Nanobody substitutions against a thioredoxin domain-containing protein

The target is a thioredoxin domain-containing protein from Bacteroidota.

Target sequence: MVCLVQAQSVRKVKITELETVIKQSQRPLVINFWATYCKPCLEEMPGLVKAAEQYSKDSVQLILVSLDLEEDYPDKVNSFVKRFKVKGMLYWLDEYDADYFCPRVDSSWSGAIPASLFVNNKTGYRSFQERALTASQVQLQIATMLAPARSQQ

Starting nanobody, numbered sequentially along the chain: QVQLQESGGGLVQAGGSLRLSCAVSGSTDSISVMDWYRQAPGKQRELVASLYFFVPTIYADSVKGRFTITRDNAKNTVYLQMNSLKPEDTAVYYCHAITMDYGRRPLGKSYWGQGTQVTVSS

Computed backbone of the complex, before any changes:
């Protein structure tokens, strides 16, 4: 038996690449912005990951985007991602100018983390949450995101 | 705003021990994490240990079980206890801190000490 230990590694991404991933997704997305030095980010992460994984059968895709400083990528970021055991897309954002990249995610974003974006391109649903979320709050956001379009009026 | 001063480096025989100290001064209330990094000649700087108050301590695989990072809040000092030293541990060791300033962008800011040389002879 060959046991391949698949280390979760975080892919470097520019904001323009991330915009394309979000815009072109055919799956409902939960996108979380975090950093290893952000205590409330790390506190919310286990519940957020568990809540998003409960909706895997609904095709929900979890995306984690690290805003860590360049000196902490890849080693420290990869160490933390390994702890979360995430089954999703893992990025490190290779940008240093928040005034440039934050508005490309959401025009209301102050740059504070944790922050989460919920997007369903099929229904036009979009919700940006600049705060820590409990597992119940994540579940509510996902349930709302998955609701039929006419119920989102 | 945060200043870091390492001490305790030196020459030691393989199998020996050293304790590095990092004195921390300045605006210490905003420090989110304290780390030790090392850089051997001709190599990239690598993480050795990370100390957080809110998650378990991280160690590089190459030092697990041999190195211990601790903090003395009363002295504003972080320590790296290095046991069972090997020639491969020879490097300049750097103390590192990240502050989190909720009122500014970017959210994290990095501070480095000057480094202290550790040389492990065979």
């Amino acid at each position: 038996m060959v046991c391949l230990v698949q280390a979760q590694s975080v892919r470097k991404v520019k904001i323009t690449e991330l915009e394309t991933v979000i815009k072109q997704s055919q799956r409902p997305l939960v996108i979380n912005f975090w950093a290893t030095y952000c205590k409330p980010c790390l506190e919310e992460m286990p519940g957020l990951v568990k809540a998003a994984e409960q909706y895997s059968k609904d095709s929900v895709q979890l995306i984690l985007v690290s805003l860590d400083l360049e000196e902490d990528y890849p080693d420290k970021v990869n160490s933390f991602v390994k702890r979360f055991k995430v089954k999703g897309m893992l990025y490190w954002l290779d940008e240093y100018d928040a005034d440039y990249f934050c508005p490309r995610v959401d025009s209301s974003w102050s740059g504070a983390i944790p922050a989460s974006l919920f997007v369903n391109n099929k229904t036009g649903y979009r919700s940006f949450q600049e705060r820590a979320l409990t597992a119940s709050q994540v579940q509510l956001q996902i349930a709302t995101m998955l609701a039929p379009a006419r119920s989102q009026q | 705003q945060v200043q870091l001063q390492e001490s305790g480096g030196g020459l030691v025989q393989a199998g020996g021990s050293l304790r590095l100290s990092c004195a921390v001064s300045g605006s210490t209330d905003s420090i989110s994490v304290m780390d030790w990094y090392r850089q051997a000649p001709g190599k990239q700087r690598e993480l050795v240990a990370s100390l957080y108050f809110f998650v378990p301590t991280i160690y590089a695989d190459s030092v697990k079980g041999r190195f211990t990072i601790t903090r003395d809040n009363a002295k504003n000092t972080v320590y790296l206890q290095m046991n069972s030293l090997k020639p491969e541990d020879t490097a300049v060791y750097y103390c590192h801190a990240i502050t989190m300033d909720y009122g500014r962008r970017p959210l994290g800011k990095s501070y480095w000490g000057q480094g202290t040389q550790v040389t492990v002879s065979s």

All structures and effects on binding described here come from computational prediction, not from laboratory measurement.

1. D35H replaces a binder CDR1 aspartate that forms a salt bridge with target K76 and lies near the like-charged target D72. The variant is predicted to bind far worse than the starting design, which remains the reference. It cannot be placed reliably on the target, possibly because the bulkier ring fits poorly beside the lysine.

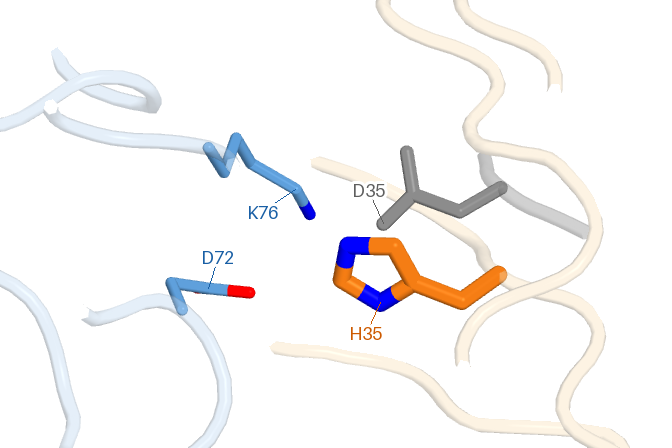
D35H beside target D72 and K76, with the old side chain gray, the new one orange and target residues blue. The close-ups each come from a single predicted structure, whose polar contacts are dashed; the text follows the consensus of the predictions, so the two can differ.

2. R105L replaces a CDR3 arginine that contacts target A98, pairs with target D99 and hydrogen-bonds to the target S110 backbone. Introduced into the reference, it produces no net change in predicted binding and is not kept. The leucine lies against target W109 and G111, and binder V33 meets target Y37, which may offset the lost polar interactions.

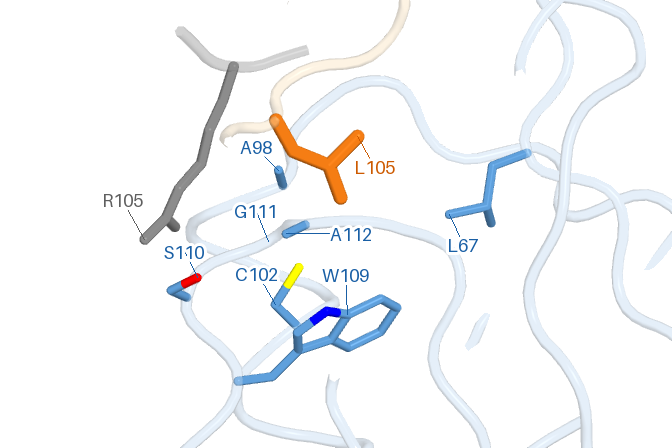
R105L with target A98, W109, S110 and G111.

3. S32I replaces a CDR1 serine that hydrogen-bonds to the backbone of target Y37. Checked in silico, it looks like a downgrade and is dropped. The isoleucine touches that tyrosine but cannot supply the hydroxyl's bond, a likely cost. Binder Y52 gains a hydrogen bond to target T36, while contacts with target L42 and A98 are lost.

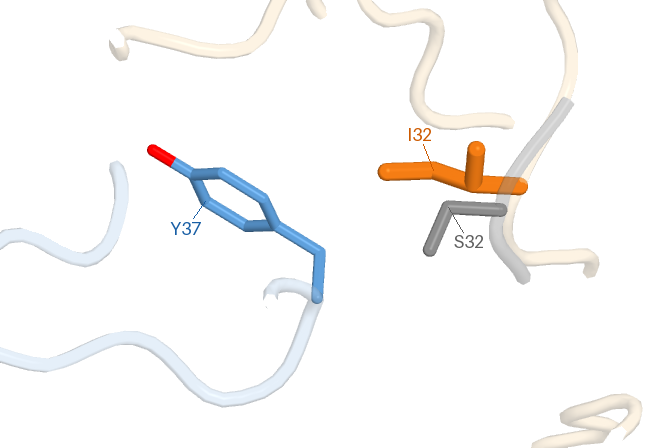
S32I beside target Y37.

4. P106K changes a CDR3 proline with no consistent target contact. The predicted affinity improves, and this variant becomes the reference. The lysine only grazes target S110 and G111, but binder V33 and F53 now meet target Y37, and binder Y52 bonds to target T36. Binder Y37 releases target D72, and binder F54 leaves target K39 and L42. Removing proline's backbone constraint may let the interface resettle.

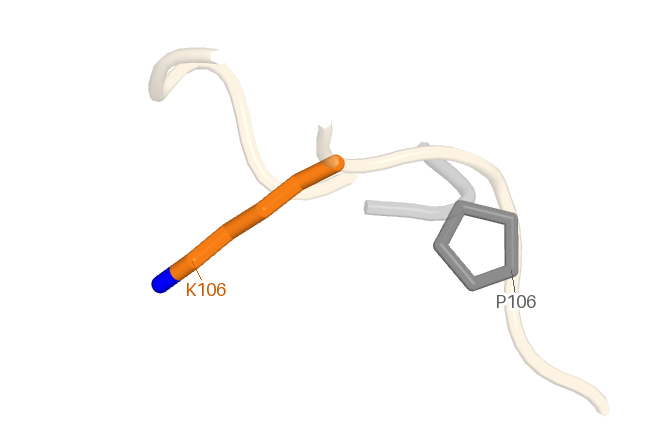
P106K, with no target residue close enough to be drawn.

5. F54N replaces a CDR2 phenylalanine that now has no lasting contact with the target. The variant is predicted to bind better and becomes the reference. The asparagine makes no lasting contact either, so the contacts do not explain the gain.

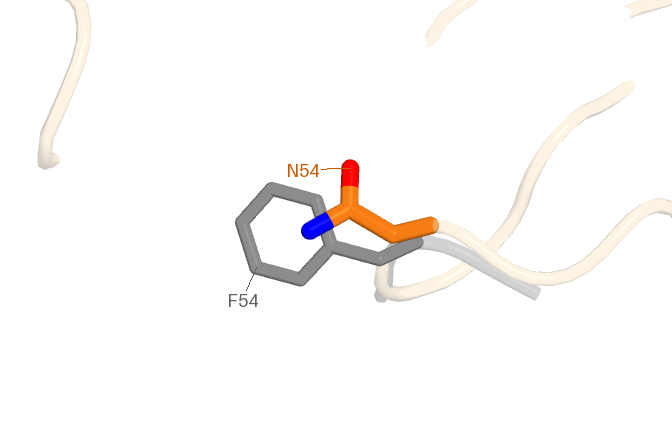
F54N, with no target residue within drawing distance.

6. G108D adds a side chain to a CDR3 glycine whose backbone hydrogen-bonds to target Y37. In the reference, it produces a large loss in predicted binding and is rejected. No dependable binding geometry emerges, suggesting that this close backbone approach leaves little room for a side chain.

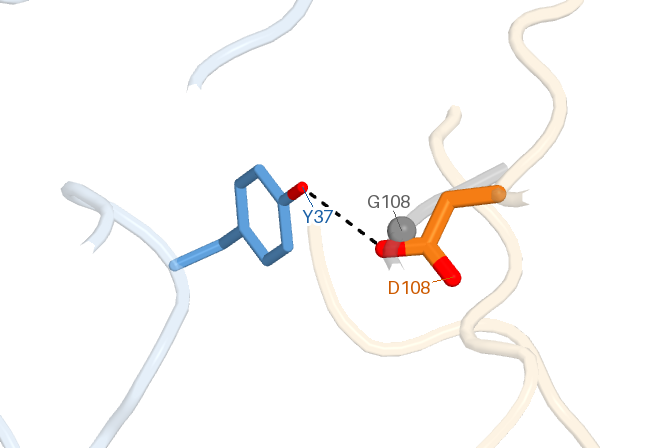
G108D beside target Y37.

7. I98V/R105G shortens two CDR3 residues: I98 rests on target Y37 and L69, while R105 now only brushes target A98, D99, C102, S110 and G111. In silico, the pair looks like a major downgrade and is discarded. V98 keeps target Y37 but loses L69, G105 skims target Y96, D97 and A98, and binder I58 gains target F80. Reduced packing or a looser loop could be responsible, and the two effects cannot be separated.

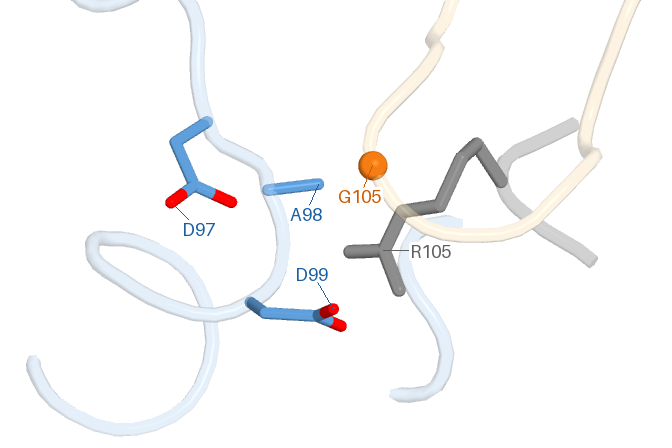
R105G near target D97, A98 and D99, with the old binder laid onto the new pose.

8. L107D alters a CDR3 leucine that sits against target L67 and F101. The modelled affinity declines steeply, and the leucine stays. The complex has no reliable predicted arrangement, probably because burying a carboxylate against this hydrophobic patch is costly.

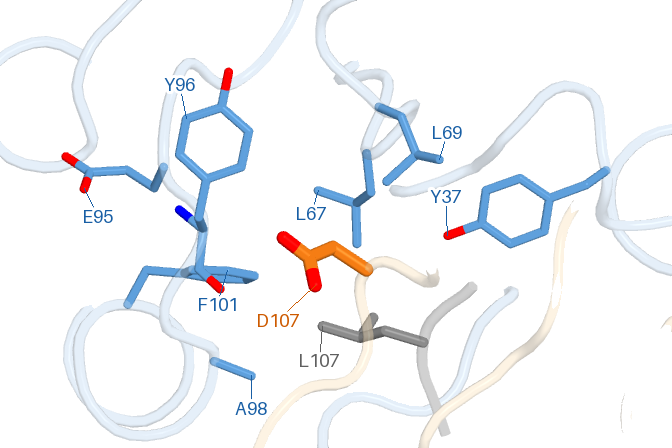
L107D with target Y37, L67, L69 and F101.

9. M100F/Y102E changes a CDR3 methionine that touches target Y37 and a nearby tyrosine with no stable contact. The variant is predicted to bind far better and becomes the reference. F100 spans target Y37, C38, P40 and I113, and E102 meets target P40. Binder R105 now lies against target A112 and hydrogen-bonds to the target I113 backbone, including a backbone-to-backbone bond. The aromatic ring plausibly fills a nonpolar recess and positions the loop, although this variant isolates neither substitution.

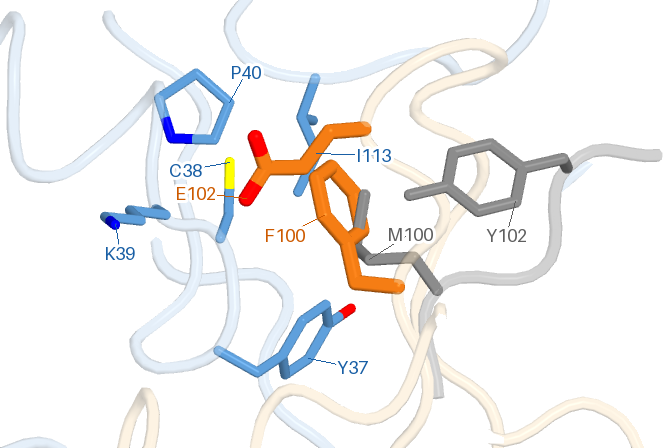
M100F/Y102E with target Y37, C38, P40 and I113.

10. D35S removes the CDR1 charge that pairs with target K76. Introduced into the reference, it leaves computed binding about the same and is not retained. The serine and binder Y37 both hydrogen-bond to target K76. Taken with D35H, this suggests that a small polar side chain matters more here than a salt bridge.

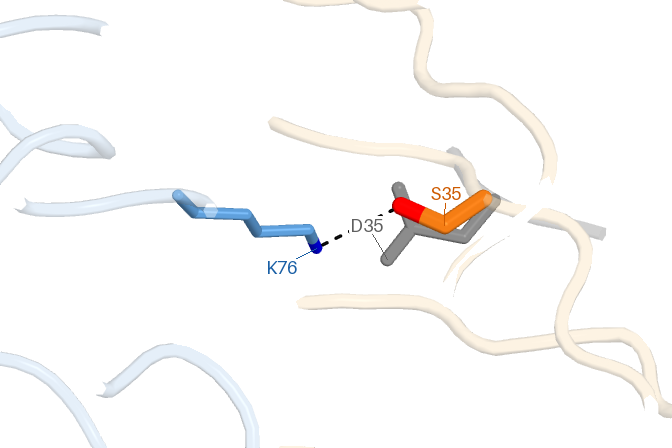
D35S beside target K76.

11. G108W puts a tryptophan in place of the CDR3 glycine that bonds through its backbone to target Y37. Assessed computationally, it looks like a severe downgrade and is dropped. The binder finds no convincing placement, consistent with crowding or with a loop shape that needs glycine.

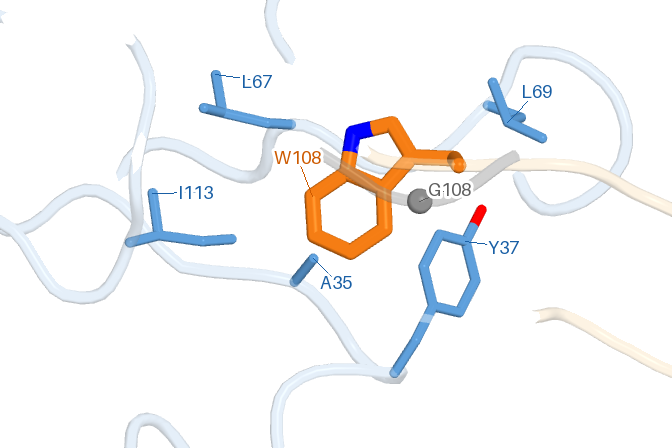
G108W with target Y37, L67, L69 and I113.

12. F100H exchanges the CDR3 ring that covers target Y37, C38, P40 and I113 for a smaller, more polar one. The predicted affinity declines, so phenylalanine stays. The histidine reaches only target Y37 and C38, and binder R105 loses its hold on target A112 and I113. This supports a role for the larger nonpolar ring in seating the loop.

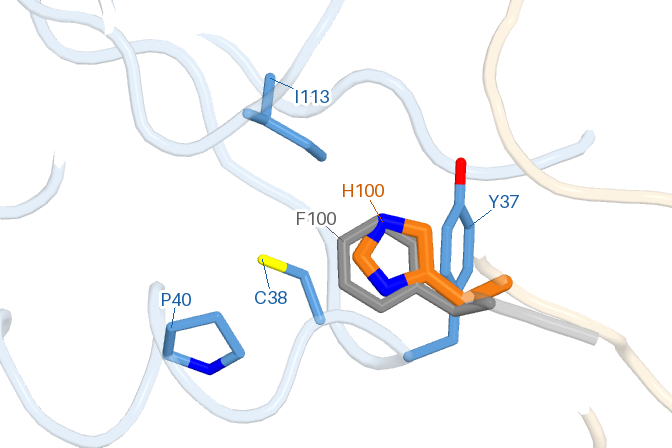
F100H with target Y37, C38, P40 and I113.

13. V33I adds one carbon to a CDR1 valine in contact with target Y37. The variant is expected to bind far worse and is rejected. Its position on the target is uncertain, and one plausible reason is that valine already fills the available space.

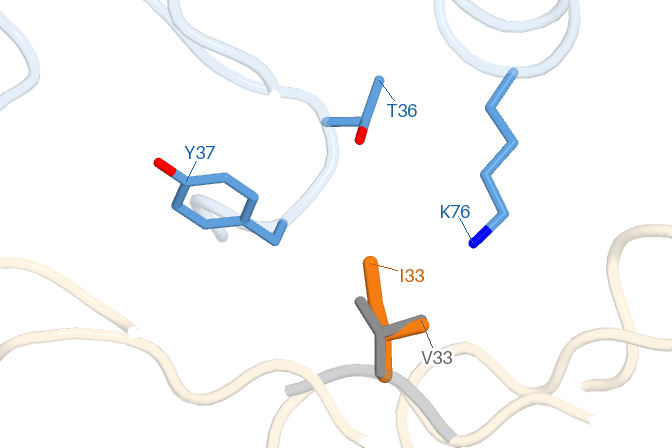
V33I near target T36, Y37 and K76, with the variant laid onto the earlier design's pose.

14. H96Y replaces a CDR3 histidine that hydrogen-bonds to target E71. In the reference, it produces no net change in modelled binding and is not carried forward. The tyrosine leans against target E71, while binder S110 also loses its bond to that glutamate. The added packing may compensate for the lost hydrogen bonds.

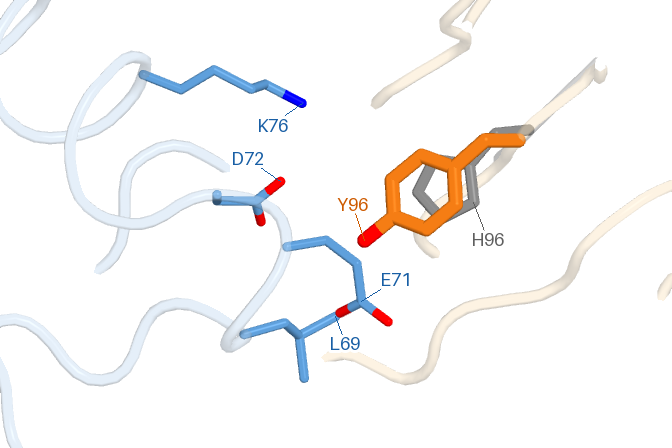
H96Y with target L69, E71, D72 and K76.

15. S32I/I98V changes the CDR1 serine that touches target Y37 and bonds to its backbone, together with the CDR3 isoleucine on target Y37 and L69. Checked in silico, the pair looks like a large downgrade and is dropped. Both positions keep their packing partners, but the serine's hydrogen bond disappears. S32I alone costs less in variant 3, hinting that the shorter valine adds to the loss, though the references differ.

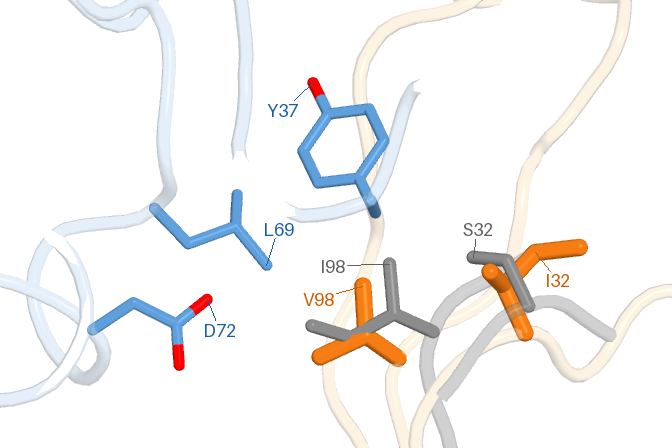
S32I/I98V with target Y37, L69 and D72.

16. F53Q replaces a CDR2 phenylalanine lying across target Y37, K39 and L42. The computed affinity declines sharply, and the reference stands. The glutamine makes only glancing contact with target K39. Binder Y52 shifts from target T36 and K76 to K39 and L42, and binder Y37 regains its bond to target D72. A polar amide probably cannot replace the ring's broad hydrophobic surface.

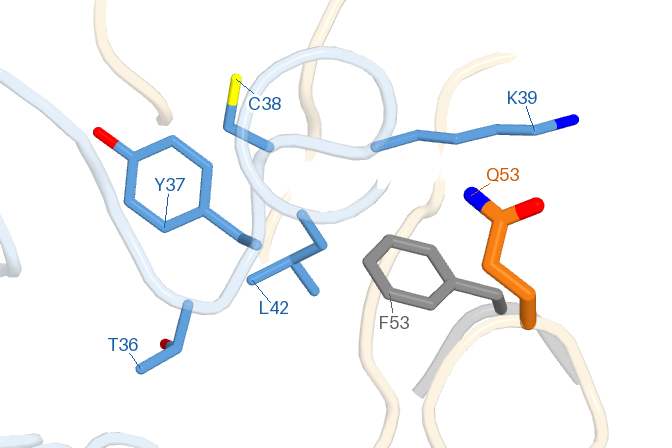
F53Q with target T36, Y37, K39 and L42.

17. G108K places a lysine where the CDR3 backbone hydrogen-bonds to target Y37. The variant is predicted to bind far worse and is discarded. Again, no trustworthy complex forms in the prediction. Acidic, aromatic and basic replacements fare alike, which points to limited space or backbone geometry rather than charge.

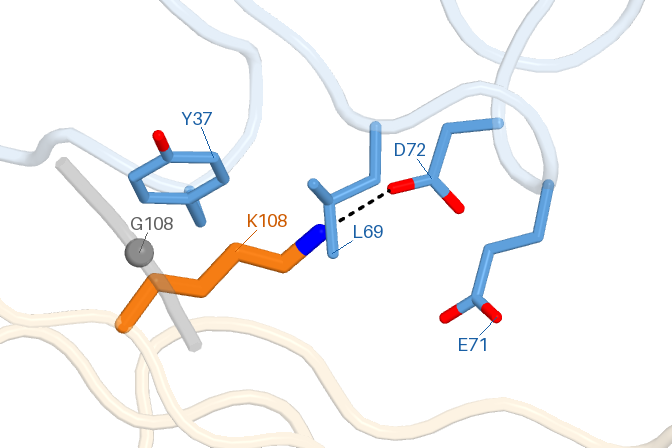
G108K with target Y37, L69, E71 and D72.

18. K106P restores the original CDR3 proline in place of a lysine that now hydrogen-bonds to the target S110 backbone. Introduced into the reference, it produces a loss in predicted binding, so lysine stays. The proline touches target A98 and G111, and its backbone bonds to target Y37. However, binder F100 loses target P40, and binder R105 loses target A112 and its backbone pairing with target I113. As variant 4 also suggests, proline may hold the loop in a less suitable shape.

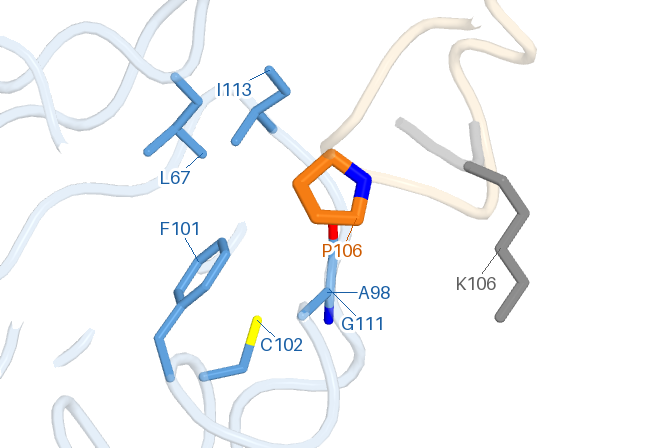
K106P near target A98, F101, G111 and I113, with the old binder laid onto the new pose.

The best design overall is variant 9, which carries F54N/M100F/Y102E/P106K. It is predicted to bind far better than the starting nanobody, and its interface is modelled with confidence.

Final sequence: QVQLQESGGGLVQAGGSLRLSCAVSGSTDSISVMDWYRQAPGKQRELVASLYFNVPTIYADSVKGRFTITRDNAKNTVYLQMNSLKPEDTAVYYCHAITFDEGRRKLGKSYWGQGTQVTVSS

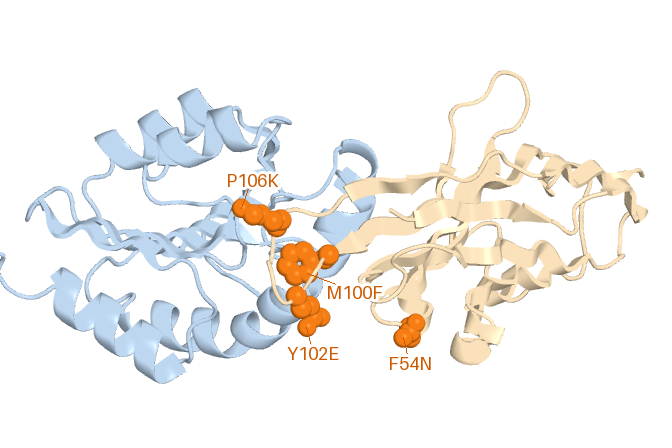
The whole final complex, with the target pale blue, the binder pale orange and the side chains that differ from the start as orange spheres.

The predictions favor a binder that surrounds target Y37 with closely fitted residues: a hydrogen-bonding serine at 32, valine at 33, aromatic rings at 53 and 100, glycine at 108 and probably isoleucine at 98. Binder Y52 also contacts this region but is not tested by substitution. Around this core, they favor a hydrophobic L107 against target L67 and F101, a small polar residue at 35 facing target K76, and lysine over proline at 106, in a loop that pairs with the target I113 backbone. Asparagine is preferred to phenylalanine at 54 for no evident reason, and position 96 accepts histidine or tyrosine. They argue against side chains at binder position 108, added bulk at 33 or 35, loss of the hydroxyl at 32, and polar or charged replacements at 53, 100 and 107.